Improving a nanobody against a DUF4286 family protein, one trial at a time

The target is a DUF4286 family protein from Bacteria, and the binder is a nanobody.

Target sequence: MPFIARFSFDVPFGKKPAALALCKSWHRLEATLGWPEARVLEGSIGAPESRLEFEYQVESLSDLESMWNKLDDPRVAAFMEEEGNDLAPFVVPASNRWQIFRIRS

Starting nanobody sequence: QVQLVESGGGSVQAGGSLRLSCAASGRTSGLKAMAWFRQAPGKERENVAVIILNGGSTYYAESVKGRFTISRDNAKNTVYLQMNSLKPEDTAVYYCAASRIGLSSFRYAFLYDYWGQGTQVTVSS

Here is the predicted structure of the unmutated complex.
């Protein structure tokens, strides 16, 4: 039974172009970890323009857990420690959230 | 919904000790990890310590290893940070955080969905 795992956060004013560029580098790393390709959404009419959302489709909750466990890979820590690769400056504190939805149709 | 409430912050002389507490309430059964982060003025929020709730494995930032201890009391749904041999560079707002993802690599703030209000720790020379 498939699910959408959505990661979302707000980007500080003026930082969205740089945040999107960094997210592309993250998606390349995610691919090497075996993560599904994310669908990228940004806020527009009716949604906050600061908002970025990343949707990953997984076939089960156990697949989701396996996906998250790949963040233990040492390549993730190494990537985060390289200059400019830390996502934290691009996330409004406490705005980040994972939401998991079961696909019904 | 999970609510996190920190306590135990304050002012202390260098070399002293403080114990922070974080009480979790609400739908806590889905939590997999709890952590302490800190943020000094002009700096980014950084991980200090993590405890994995299943099994009790712990992780520490290098700057606090041997001085700080994270622990928990399941009966009280509370996580603690014992901070010994405090230094002026430990001055920061300390935040309790919780996550539904139970991984040993929970050093990254963006993996935590739930945050407390923060408690100030000030260490004077």
């Amino acid at each position: 039974m498939p699910f959408i795992a959505r990661f979302s956060f707000d980007v500080p004013f003026g930082k969205k172009p740089a945040a999107l560029a960094l997210c592309k580098s993250w998606h390349r790393l995610e691919a090497t970890l075996g993560w599904p390709e994310a669908r990228v959404l940004e806020g527009s009419i009716g949604a906050p323009e600061s908002r970025l959302e990343f949707e990953y489709q997984v076939e089960s909750l156990s697949d989701l857990e396996s996906m998250w466990n790949k963040l233990d890979d040492p390549r993730v820590a190494a990537f985060m420690e390289e200059e400019g690769n830390d996502l934290a400056p691009f996330v409004v504190p406490a705005s980040n959230r994972w939401q998991i939805f079961r696909i019904r149709s | 919904q999970v609510q996190l409430v920190e306590s135990g912050g304050g002012s202390v002389q260098a070399g002293g000790s403080l114990r922070l507490s974080c009480a979790a309430s609400g739908r806590t059964s889905g939590l997999k990890a709890m952590a302490w982060f800190r943020q000094a003025p002009g700096k980014e929020r950084e991980n200090v310590a993590v405890i994995i709730l299943n099994g009790g494995s712990t992780y520490y930032a290098e700057s606090v290893k041997g001085r700080f201890t994270i622990s928990r009391d399941n009966a009280k749904n509370t996580v603690y940070l014992q901070m010994n041999s405090l230094k002026p560079e430990d001055t920061a707002v300390y935040y309790c955080a919780a996550s539904r993802i139970g991984l040993s690599s929970f050093r990254y703030a963006f993996l935590y969905d739930y945050w407390g209000q923060g408690t100030q720790v000030t260490v004077s020379s």

Structures and binding effects alike are computed predictions here; nothing in this document was measured.

Trial 1 made two swaps in the nanobody's CDR3 loop, isoleucine 101 to glycine and aspartate 113 to asparagine (numbers simply count along each chain). Together they were predicted to destabilize the complex relative to the starting design, which stayed the reference. In that design, the binder's Ile101 packed on Trp68, in a helix of the target, and the side chain of Asp113 hydrogen-bonded to the backbone of the target's Trp98, in a strand. The variant's pose was too uncertain for its contacts to be read. Glycine has no side chain to set against a tryptophan, which probably hurt, but the two swaps were not tested apart.

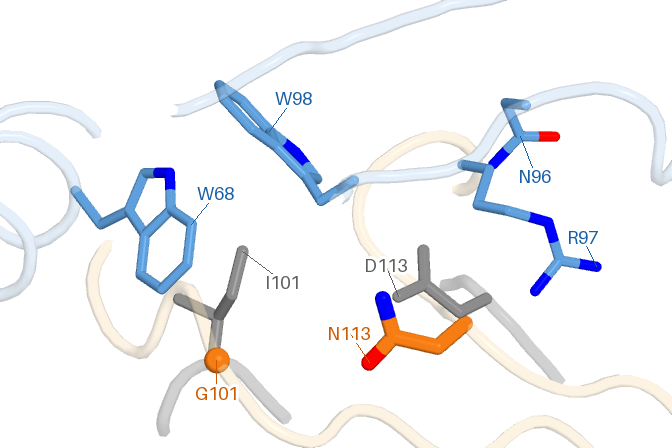
Isoleucine 101 to glycine and aspartate 113 to asparagine, with the old side chains in gray, the new ones in orange and the target's Trp68, Asn96, Arg97 and Trp98 in blue; the variant is laid onto the earlier design's pose. The close-ups each come from a single predicted structure, whose polar contacts are dashed; the text counts only contacts that most of the models share.

Trial 2 changed arginine 100 to tyrosine and phenylalanine 110 to tryptophan, both in CDR3. The pair was predicted to stabilize the complex by a large margin and became the new reference. Arg100 had hydrogen-bonded through its side chain to the backbone of the target's Trp98; Tyr100 packed on the target's Trp68 instead. Phe110 had packed on the target's Phe7 and Trp26. Trp110 kept Trp26 and added the target's Met80, Leu87, Ala88 and Val91, while its backbone hydrogen-bonded to the target's Asn96. Elsewhere, the binder's Leu103 gained contact with Leu71 and Asp72 of the target, and its Asp113 with Arg97. The binder's framework residue Glu44 moved out of contact with the target's Pro89 and away from the like charge of Asp86, and Ser105 lost a hydrogen bond to the backbone of Leu71. The larger aromatic surface at 110 likely suited this mostly nonpolar patch, though the swaps share the credit.

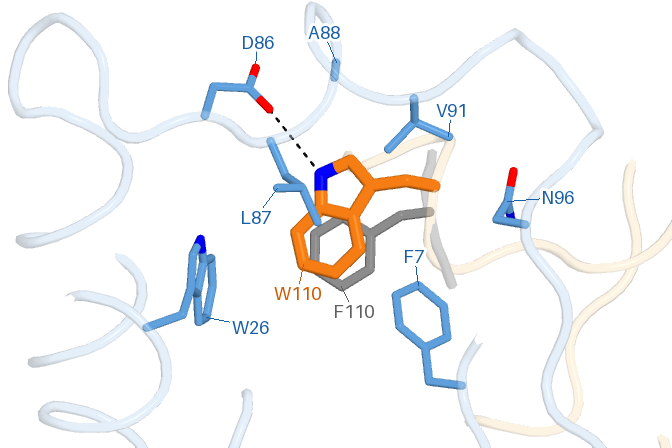
Phenylalanine 110 to tryptophan, shown with the target's Phe7, Trp26, Asp86, Leu87, Ala88, Val91 and Asn96.

Trial 3 changed arginine 107 to histidine and alanine 109 to aspartate, again in CDR3. The prediction was a strongly destabilized complex, so the reference stayed as it was. Arg107 had formed a salt bridge with the target's Glu81, whereas His107 made no lasting contact. Position 109 lay at the edge of the interface both before and after, with only marginal contact to the target's Asn96 and, once it was aspartate, Ala88. The binder's Asp113 also lost its packing on the target's Trp98. Giving up a pair of opposite charges may have contributed, but these contacts do not fully account for so large a drop.

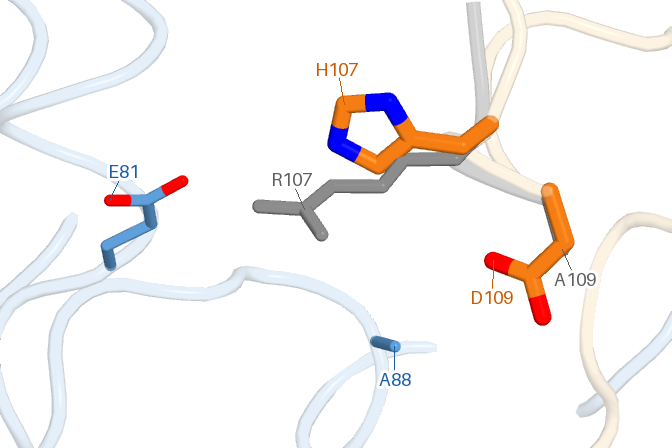
Alanine 109 to aspartate and arginine 107 to histidine, shown with the target's Glu81 and Ala88.

Trial 4 changed serine 104 to asparagine and tryptophan 110 to valine, two CDR3 positions. The complex was predicted to be far less stable, and the reference was kept. Ser104 had made only slight contact with the target's Asp72. Trp110 had covered the target's Trp26, Met80, Leu87, Ala88 and Val91, with its backbone bonded to Asn96. No dependable pose emerged for the variant, so the new contacts are unknown. Valine is much smaller than tryptophan and has no aromatic ring, which plausibly left this patch poorly filled; the share due to Asn104 cannot be separated.

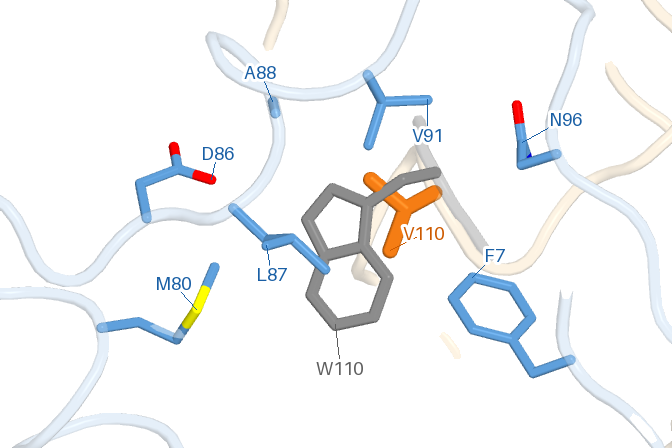
Tryptophan 110 to valine, shown with the target's Phe7, Met80, Asp86, Leu87, Ala88, Val91 and Asn96.

Trial 5 changed tyrosine 108 to tryptophan and tryptophan 110 to tyrosine, both in CDR3. The predicted stability of the complex was essentially unchanged, and the reference stayed in place. Residue 108 packed on the target's Met80 with either side chain. Tyr110 gave up the target's Trp26 and Met80 but still packed on Leu87, Ala88, Val91 and Asn96, and its backbone kept the hydrogen bond to Asn96. The binder's framework residue Trp115 lost its packing on the target's Ala94. Tyrosine is smaller than tryptophan but still aromatic, which may be why much of the contact at 110 survived. Whether Trp108 offset a loss there cannot be told from the pair.

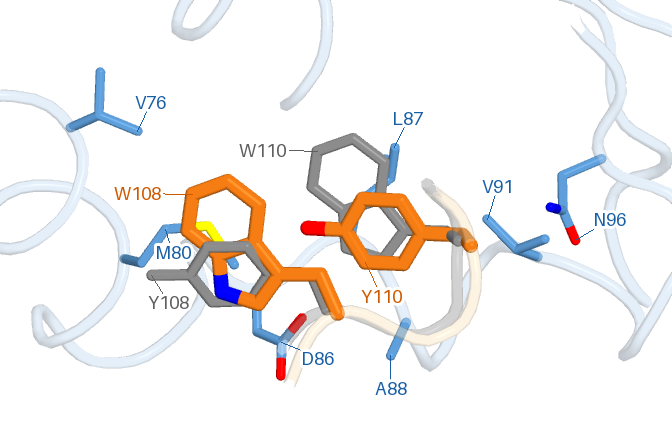
Tryptophan 110 to tyrosine and tyrosine 108 to tryptophan, shown with the target's Val76, Met80, Asp86, Leu87, Ala88, Val91 and Asn96.

Trial 6 changed isoleucine 101 to proline and tryptophan 110 to phenylalanine in CDR3. This pair was predicted to destabilize the complex severely, and it was not carried forward. In the reference, Ile101 packed on the target's Trp68 and Trp98, while Trp110 held its broad contact with Trp26, Met80, Leu87, Ala88 and Val91. The variant could not be placed with any certainty. Phenylalanine was the starting residue at 110 and offers less surface than tryptophan, so some of the earlier gain may have been surrendered, but proline 101 could equally have been to blame.

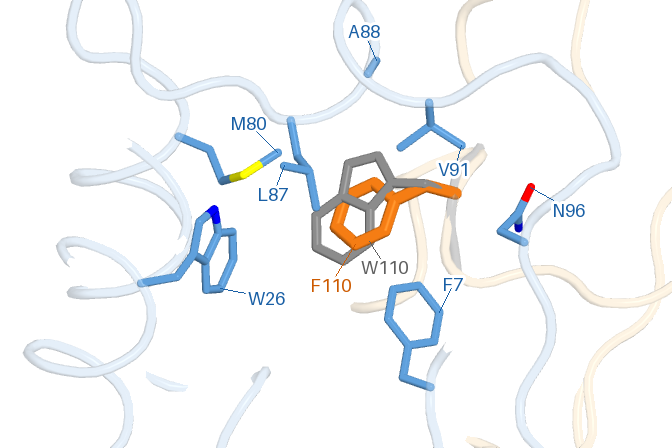
Tryptophan 110 to phenylalanine, shown with the target's Phe7, Trp26, Met80, Leu87, Ala88, Val91 and Asn96.

Trial 7 changed tyrosine 108 to serine and aspartate 113 to glutamate, both in CDR3. The two were predicted to destabilize the complex, and the reference stood. Ser108 exchanged packing on the target's Met80 for a hydrogen bond to its Asp86. Asp113 had packed on the target's Arg97 and Trp98 and hydrogen-bonded to the backbone of Trp98; Glu113 kept only a light touch on Trp98. The binder's Tyr100 also lost its packing on the target's Trp68. Glutamate has the same charge as aspartate but is longer, which suggests that size as well as charge matters at 113.

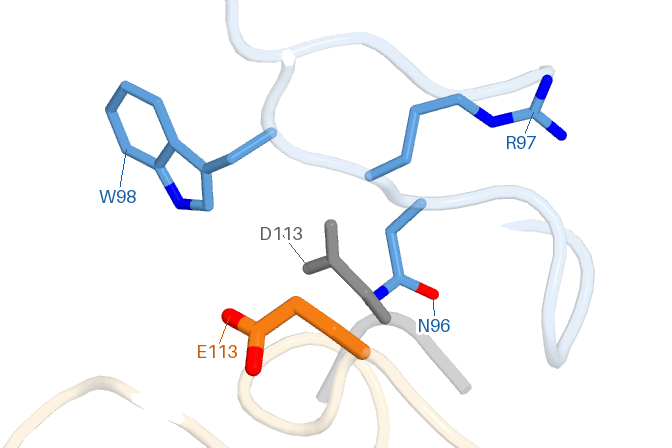
Aspartate 113 to glutamate, shown with the target's Asn96, Arg97 and Trp98.

Trial 8 changed tyrosine 100 to leucine and tyrosine 112 to histidine, both in CDR3. A large destabilization was predicted, leaving the reference unchanged. Tyr100 had packed on the target's Trp68, but Leu100 made only marginal contact with it. At 112 the backbone hydrogen bond to the target's Asn96 was present with either residue. Leucine is nonpolar but not aromatic, and the missing ring may explain the weaker hold on a tryptophan. The contacts point to 100 more than to 112, although this trial alone does not prove it.

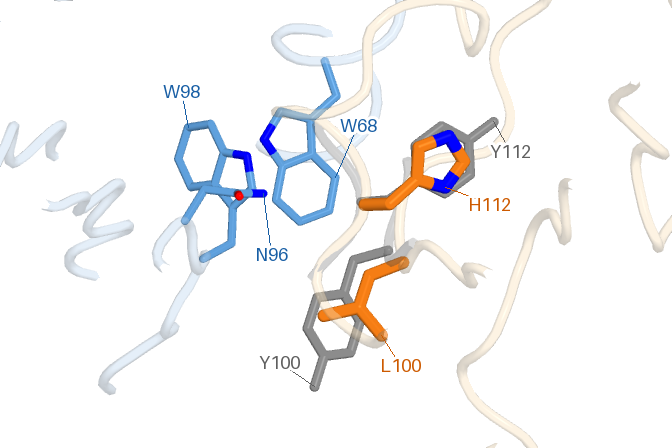
Tyrosine 100 to leucine and tyrosine 112 to histidine, shown with the target's Trp68, Asn96 and Trp98.

Trial 9 made a single swap in CDR3, serine 104 to lysine. It was predicted to stabilize the complex and became the new reference. The listed contacts hardly changed, since both residues only skimmed the target's Asp72. The likeliest reason is charge: lysine is positive and Asp72 negative, so the two should attract even without a defined salt bridge. Because nothing else was altered, the predicted gain belongs to this swap.

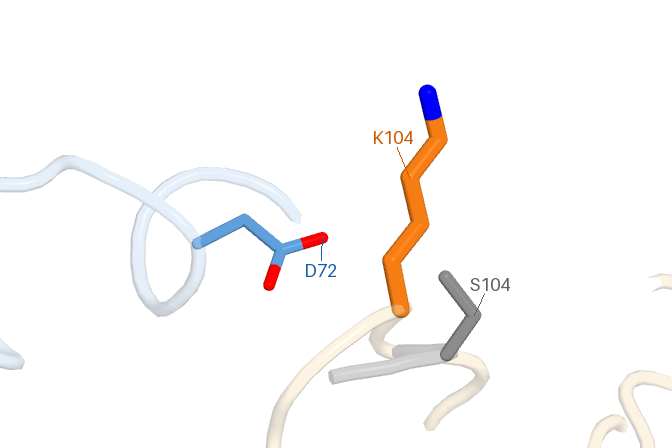
Serine 104 to lysine, shown with the target's Asp72.

Trial 10 changed tryptophan 110 to valine and aspartate 113 to valine in CDR3. The complex was predicted to be heavily destabilized, and the reference was retained. Trp110 now packed on the target's Phe7, Trp26, Met80, Leu87, Ala88 and Val91, and hydrogen-bonded to Asp86 as well as, through its backbone, to Asn96. Val110 kept only Phe7 and the backbone bond. Val113 still packed on the target's Arg97 but lost the hydrogen bond to the backbone of Trp98. A small side chain at 110 probably could not cover so wide a surface, while valine at 113 has no polar group to replace the lost bond.

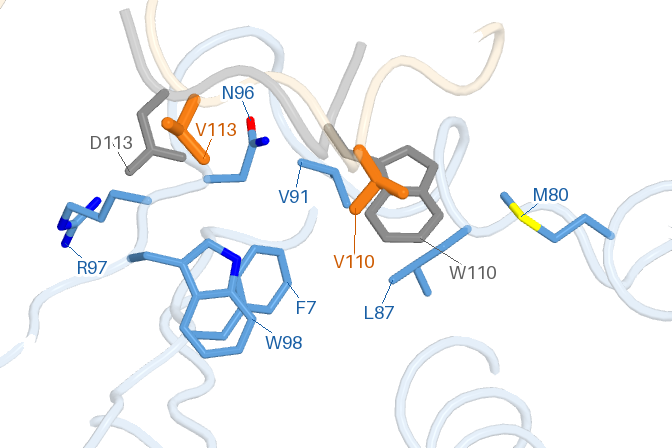
Tryptophan 110 to valine and aspartate 113 to valine, shown with the target's Phe7, Met80, Leu87, Val91, Asn96, Arg97 and Trp98.

Trial 11 changed isoleucine 101 to tyrosine and lysine 104 to glycine, both in CDR3. The pair was predicted to destabilize the complex by a wide margin, so neither swap was kept. Ile101 had packed on the target's Trp68 and Trp98, and Lys104 had lightly touched its Asp72. The model did not settle on a credible pose for the variant. Tyrosine is bulkier than isoleucine and may not have fitted, but glycine also removed the positive charge at 104, and the two effects cannot be divided.

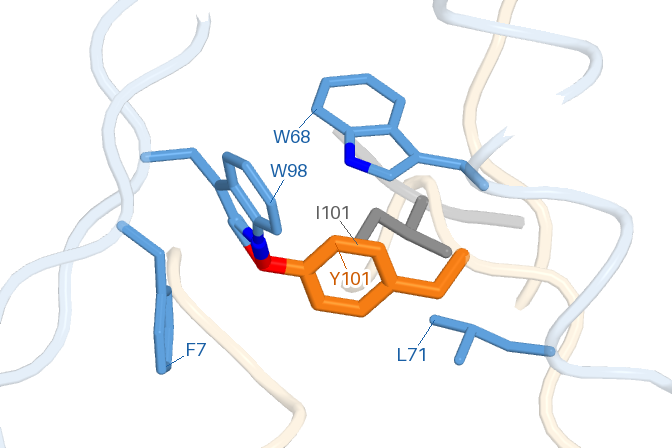
Isoleucine 101 to tyrosine, shown with the target's Phe7, Trp68, Leu71 and Trp98.

Trial 12 moved to another loop, CDR1, changing glycine 30 to isoleucine and lysine 32 to arginine. Together they were predicted to stabilize the complex and were carried forward as the reference. Position 30 had no lasting contact with the target before or after. Residue 32 kept its salt bridge with the target's Glu65, as expected when one positive side chain replaces another. In CDR3, Tyr100 gained packing on the target's Trp98, and Trp110 on its Asn96. The direct contacts of the swapped residues do not explain the gain, and it cannot be assigned to either one.

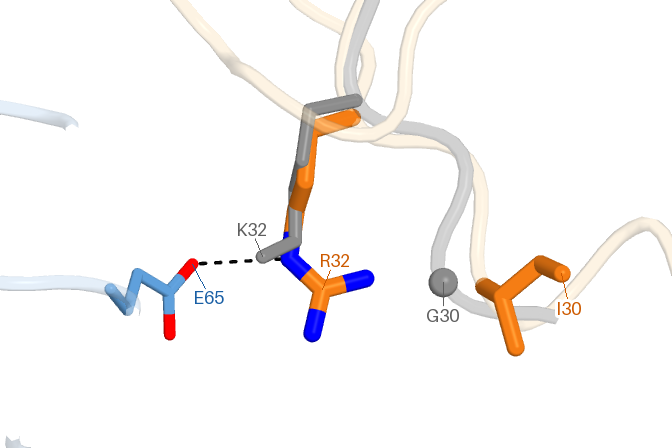
Lysine 32 to arginine and glycine 30 to isoleucine, shown with the target's Glu65.

Trial 13 changed isoleucine 101 to aspartate and serine 105 to arginine in CDR3. The prediction was strong destabilization, and the reference remained. Ile101 had packed on the target's Trp68 and Trp98; Ser105 had hydrogen-bonded to its Asp72 through both backbone and side chain. The variant's placement was too doubtful to interpret. A charged aspartate is a poor replacement for a nonpolar side chain against two tryptophans, which may account for part of the loss; the effect of Arg105 is unresolved.

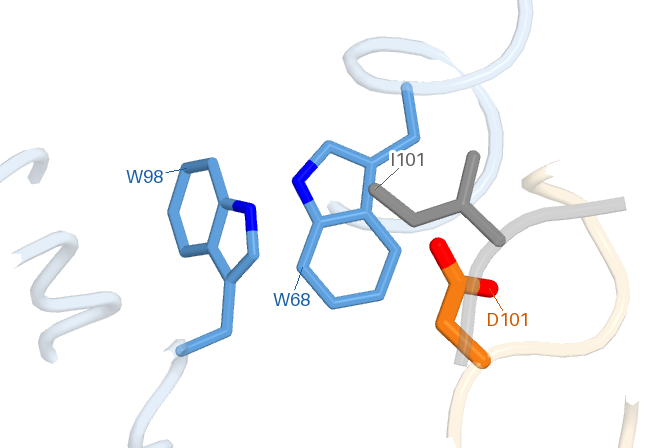
Isoleucine 101 to aspartate, shown with the target's Trp68 and Trp98.

Trial 14 changed glycine 102 to arginine and tryptophan 110 to asparagine, both in CDR3. The complex was predicted to be greatly destabilized, and the reference was left alone. Gly102 had only brushed the target's Asp72, whereas Trp110 had packed on Trp26, Met80, Leu87, Ala88, Val91 and Asn96. No reliable pose was found for the variant. Asparagine is small and polar, a likely mismatch for this largely nonpolar surface, though Arg102 may have added to the damage.

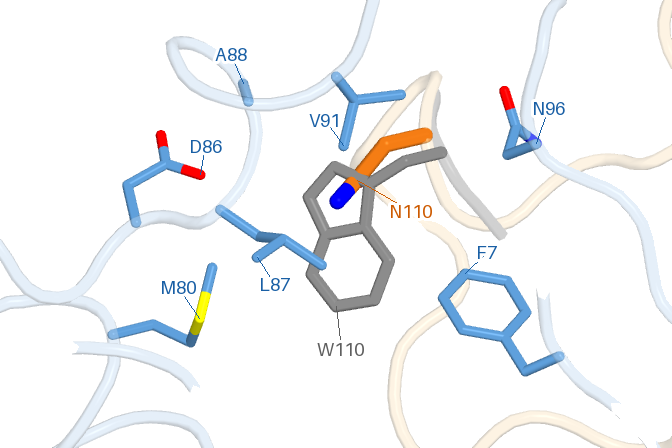
Tryptophan 110 to asparagine, laid onto the earlier design's pose and shown with the target's Phe7, Met80, Asp86, Leu87, Ala88, Val91 and Asn96.

Trial 15 changed phenylalanine 106 to tryptophan and arginine 107 to asparagine in CDR3. The two were predicted to stabilize the complex, and the variant became the reference. Phe106 had packed on the target's Val76. Trp106 kept that contact, added Ala77 and Met80, and hydrogen-bonded through its side chain to the backbone of Leu71. Position 107 had no lasting contact in either version, the earlier salt bridge with Glu81 having already disappeared from the reference. The larger aromatic side chain at 106 is the more likely source of the gain, but the pair was not split.

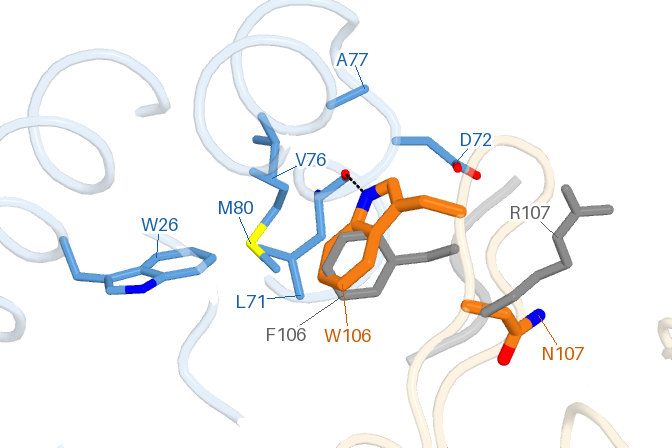
Phenylalanine 106 to tryptophan and arginine 107 to asparagine, shown with the target's Trp26, Leu71, Asp72, Val76, Ala77 and Met80.

Trial 16 tested one CDR3 swap, tyrosine 100 to valine. By itself it was predicted to destabilize the complex strongly, and the reference was kept. Tyr100 had packed on the target's Trp68 and Trp98; Val100 retained only Trp68. The binder's Trp106 also lost its hydrogen bond to the backbone of Leu71 and its packing on Ala77. Valine is smaller and not aromatic, so it probably could not span both tryptophans. With no second swap, the predicted loss can be assigned to position 100.

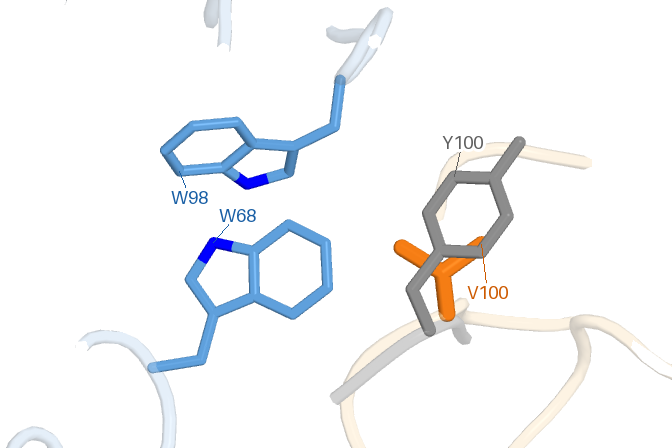
Tyrosine 100 to valine, shown with the target's Trp68 and Trp98.

Trial 17 changed leucine 103 to arginine and tyrosine 112 to serine in CDR3. The result was a large predicted destabilization, with no change of reference. Leu103 had packed on the target's Leu71 and Asp72, and the backbone of Tyr112 had hydrogen-bonded to Asn96. The variant's pose could not be trusted. Arginine puts a charge where a nonpolar side chain had met Leu71, a plausible cost that the nearby negative Asp72 evidently did not repay, but Ser112 may share the blame.

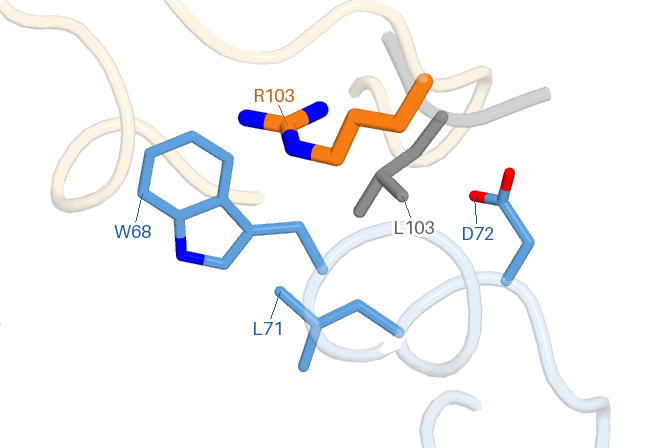
Leucine 103 to arginine, shown with the target's Trp68, Leu71 and Asp72.

Trial 18 changed leucine 103 to tyrosine and leucine 111 to phenylalanine, both in CDR3. The pair was predicted to destabilize the complex sharply, and the reference held. Tyr103 still packed on the target's Leu71 and Asp72, and Phe111 went from grazing Asn96 to packing on Met80. The losses were at neighboring positions: Ser105 lost both hydrogen bonds to the target's Asp72, and Trp106 lost its bond to the backbone of Leu71. The added bulk may have disturbed these neighbors, though which swap did so is unclear.

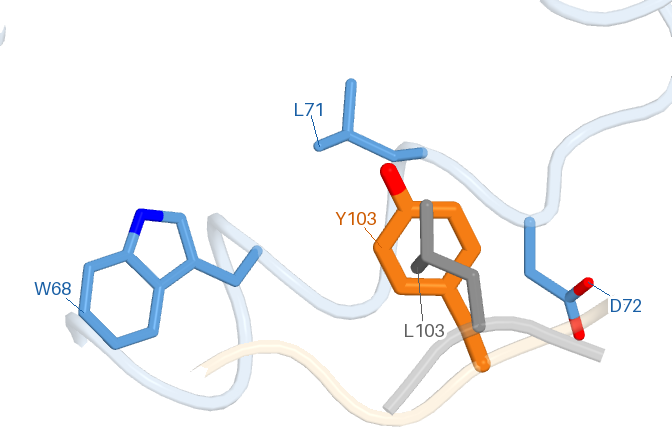
Leucine 103 to tyrosine, shown with the target's Trp68, Leu71 and Asp72.

Trial 19 made one CDR3 swap, tyrosine 112 to arginine. Alone, it was predicted to destabilize the complex greatly, and the reference was unchanged. The only listed contact of Tyr112 was a hydrogen bond from its backbone to the target's Asn96, and the variant had no pose firm enough to show what became of it. The contacts do not explain why the side chain matters so much here.

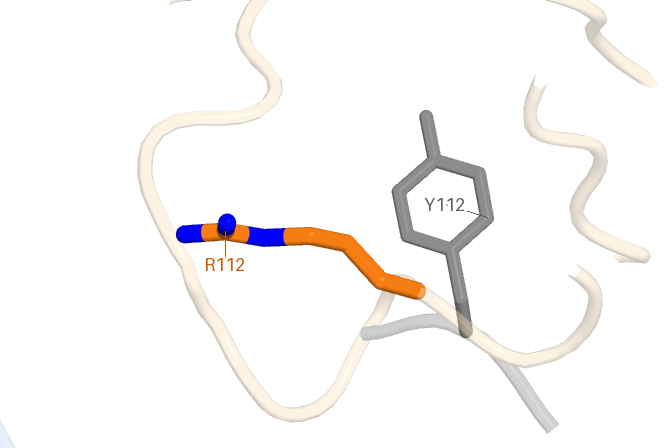
Tyrosine 112 to arginine, with no target residue close enough to be drawn.

The best design overall was therefore the variant from trial 15, predicted to stabilize the complex by a large margin compared with the start, and with a confidently modelled interface. It carries isoleucine 30, arginine 32, tyrosine 100, lysine 104, tryptophan 106, asparagine 107 and tryptophan 110.

Final nanobody sequence: QVQLVESGGGSVQAGGSLRLSCAASGRTSILRAMAWFRQAPGKERENVAVIILNGGSTYYAESVKGRFTISRDNAKNTVYLQMNSLKPEDTAVYYCAASYIGLKSWNYAWLYDYWGQGTQVTVSS

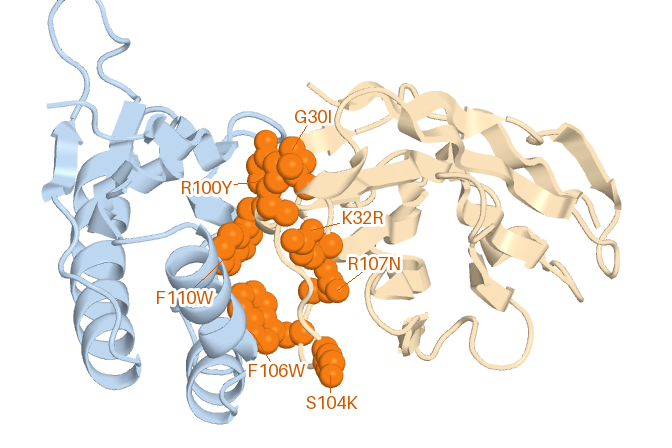
The whole final complex, with the target in pale blue, the binder in pale orange and the side chains that differ from the start as orange spheres.

What this target wants, as far as the predictions go, is a CDR3 rich in large nonpolar and aromatic side chains. Position 110 favors tryptophan, which covers the target's Trp26, Met80, Leu87, Ala88 and Val91. Valine, asparagine and phenylalanine all came out far worse there, though always beside another swap, and tyrosine held level only alongside tryptophan 108. Position 100 favors an aromatic residue against the target's Trp68 and Trp98; valine alone was strongly unfavorable. Position 101 favors isoleucine against the same two tryptophans, since glycine, proline, tyrosine and aspartate each featured in a losing pair. Leucine at 103 and tryptophan at 106 also look favorable, with the same doubt about paired swaps.

Polar and charged groups are favored at particular places. Lysine at 104, near the target's Asp72, helped on its own. A positive residue at 32 faces the target's Glu65, and aspartate at 113 bonds to the backbone of Trp98; asparagine, glutamate and valine at 113 all appeared in worse pairs. Tyrosine at 112 is best left alone, even though its contacts do not show why. The predictions advise against small or polar replacements at 110, loss of the aromatic ring at 100, and charge at 101 or 103. The roles of positions 30, 107 and 109 remain open, because they were never tested alone and made little or no lasting contact in the later models.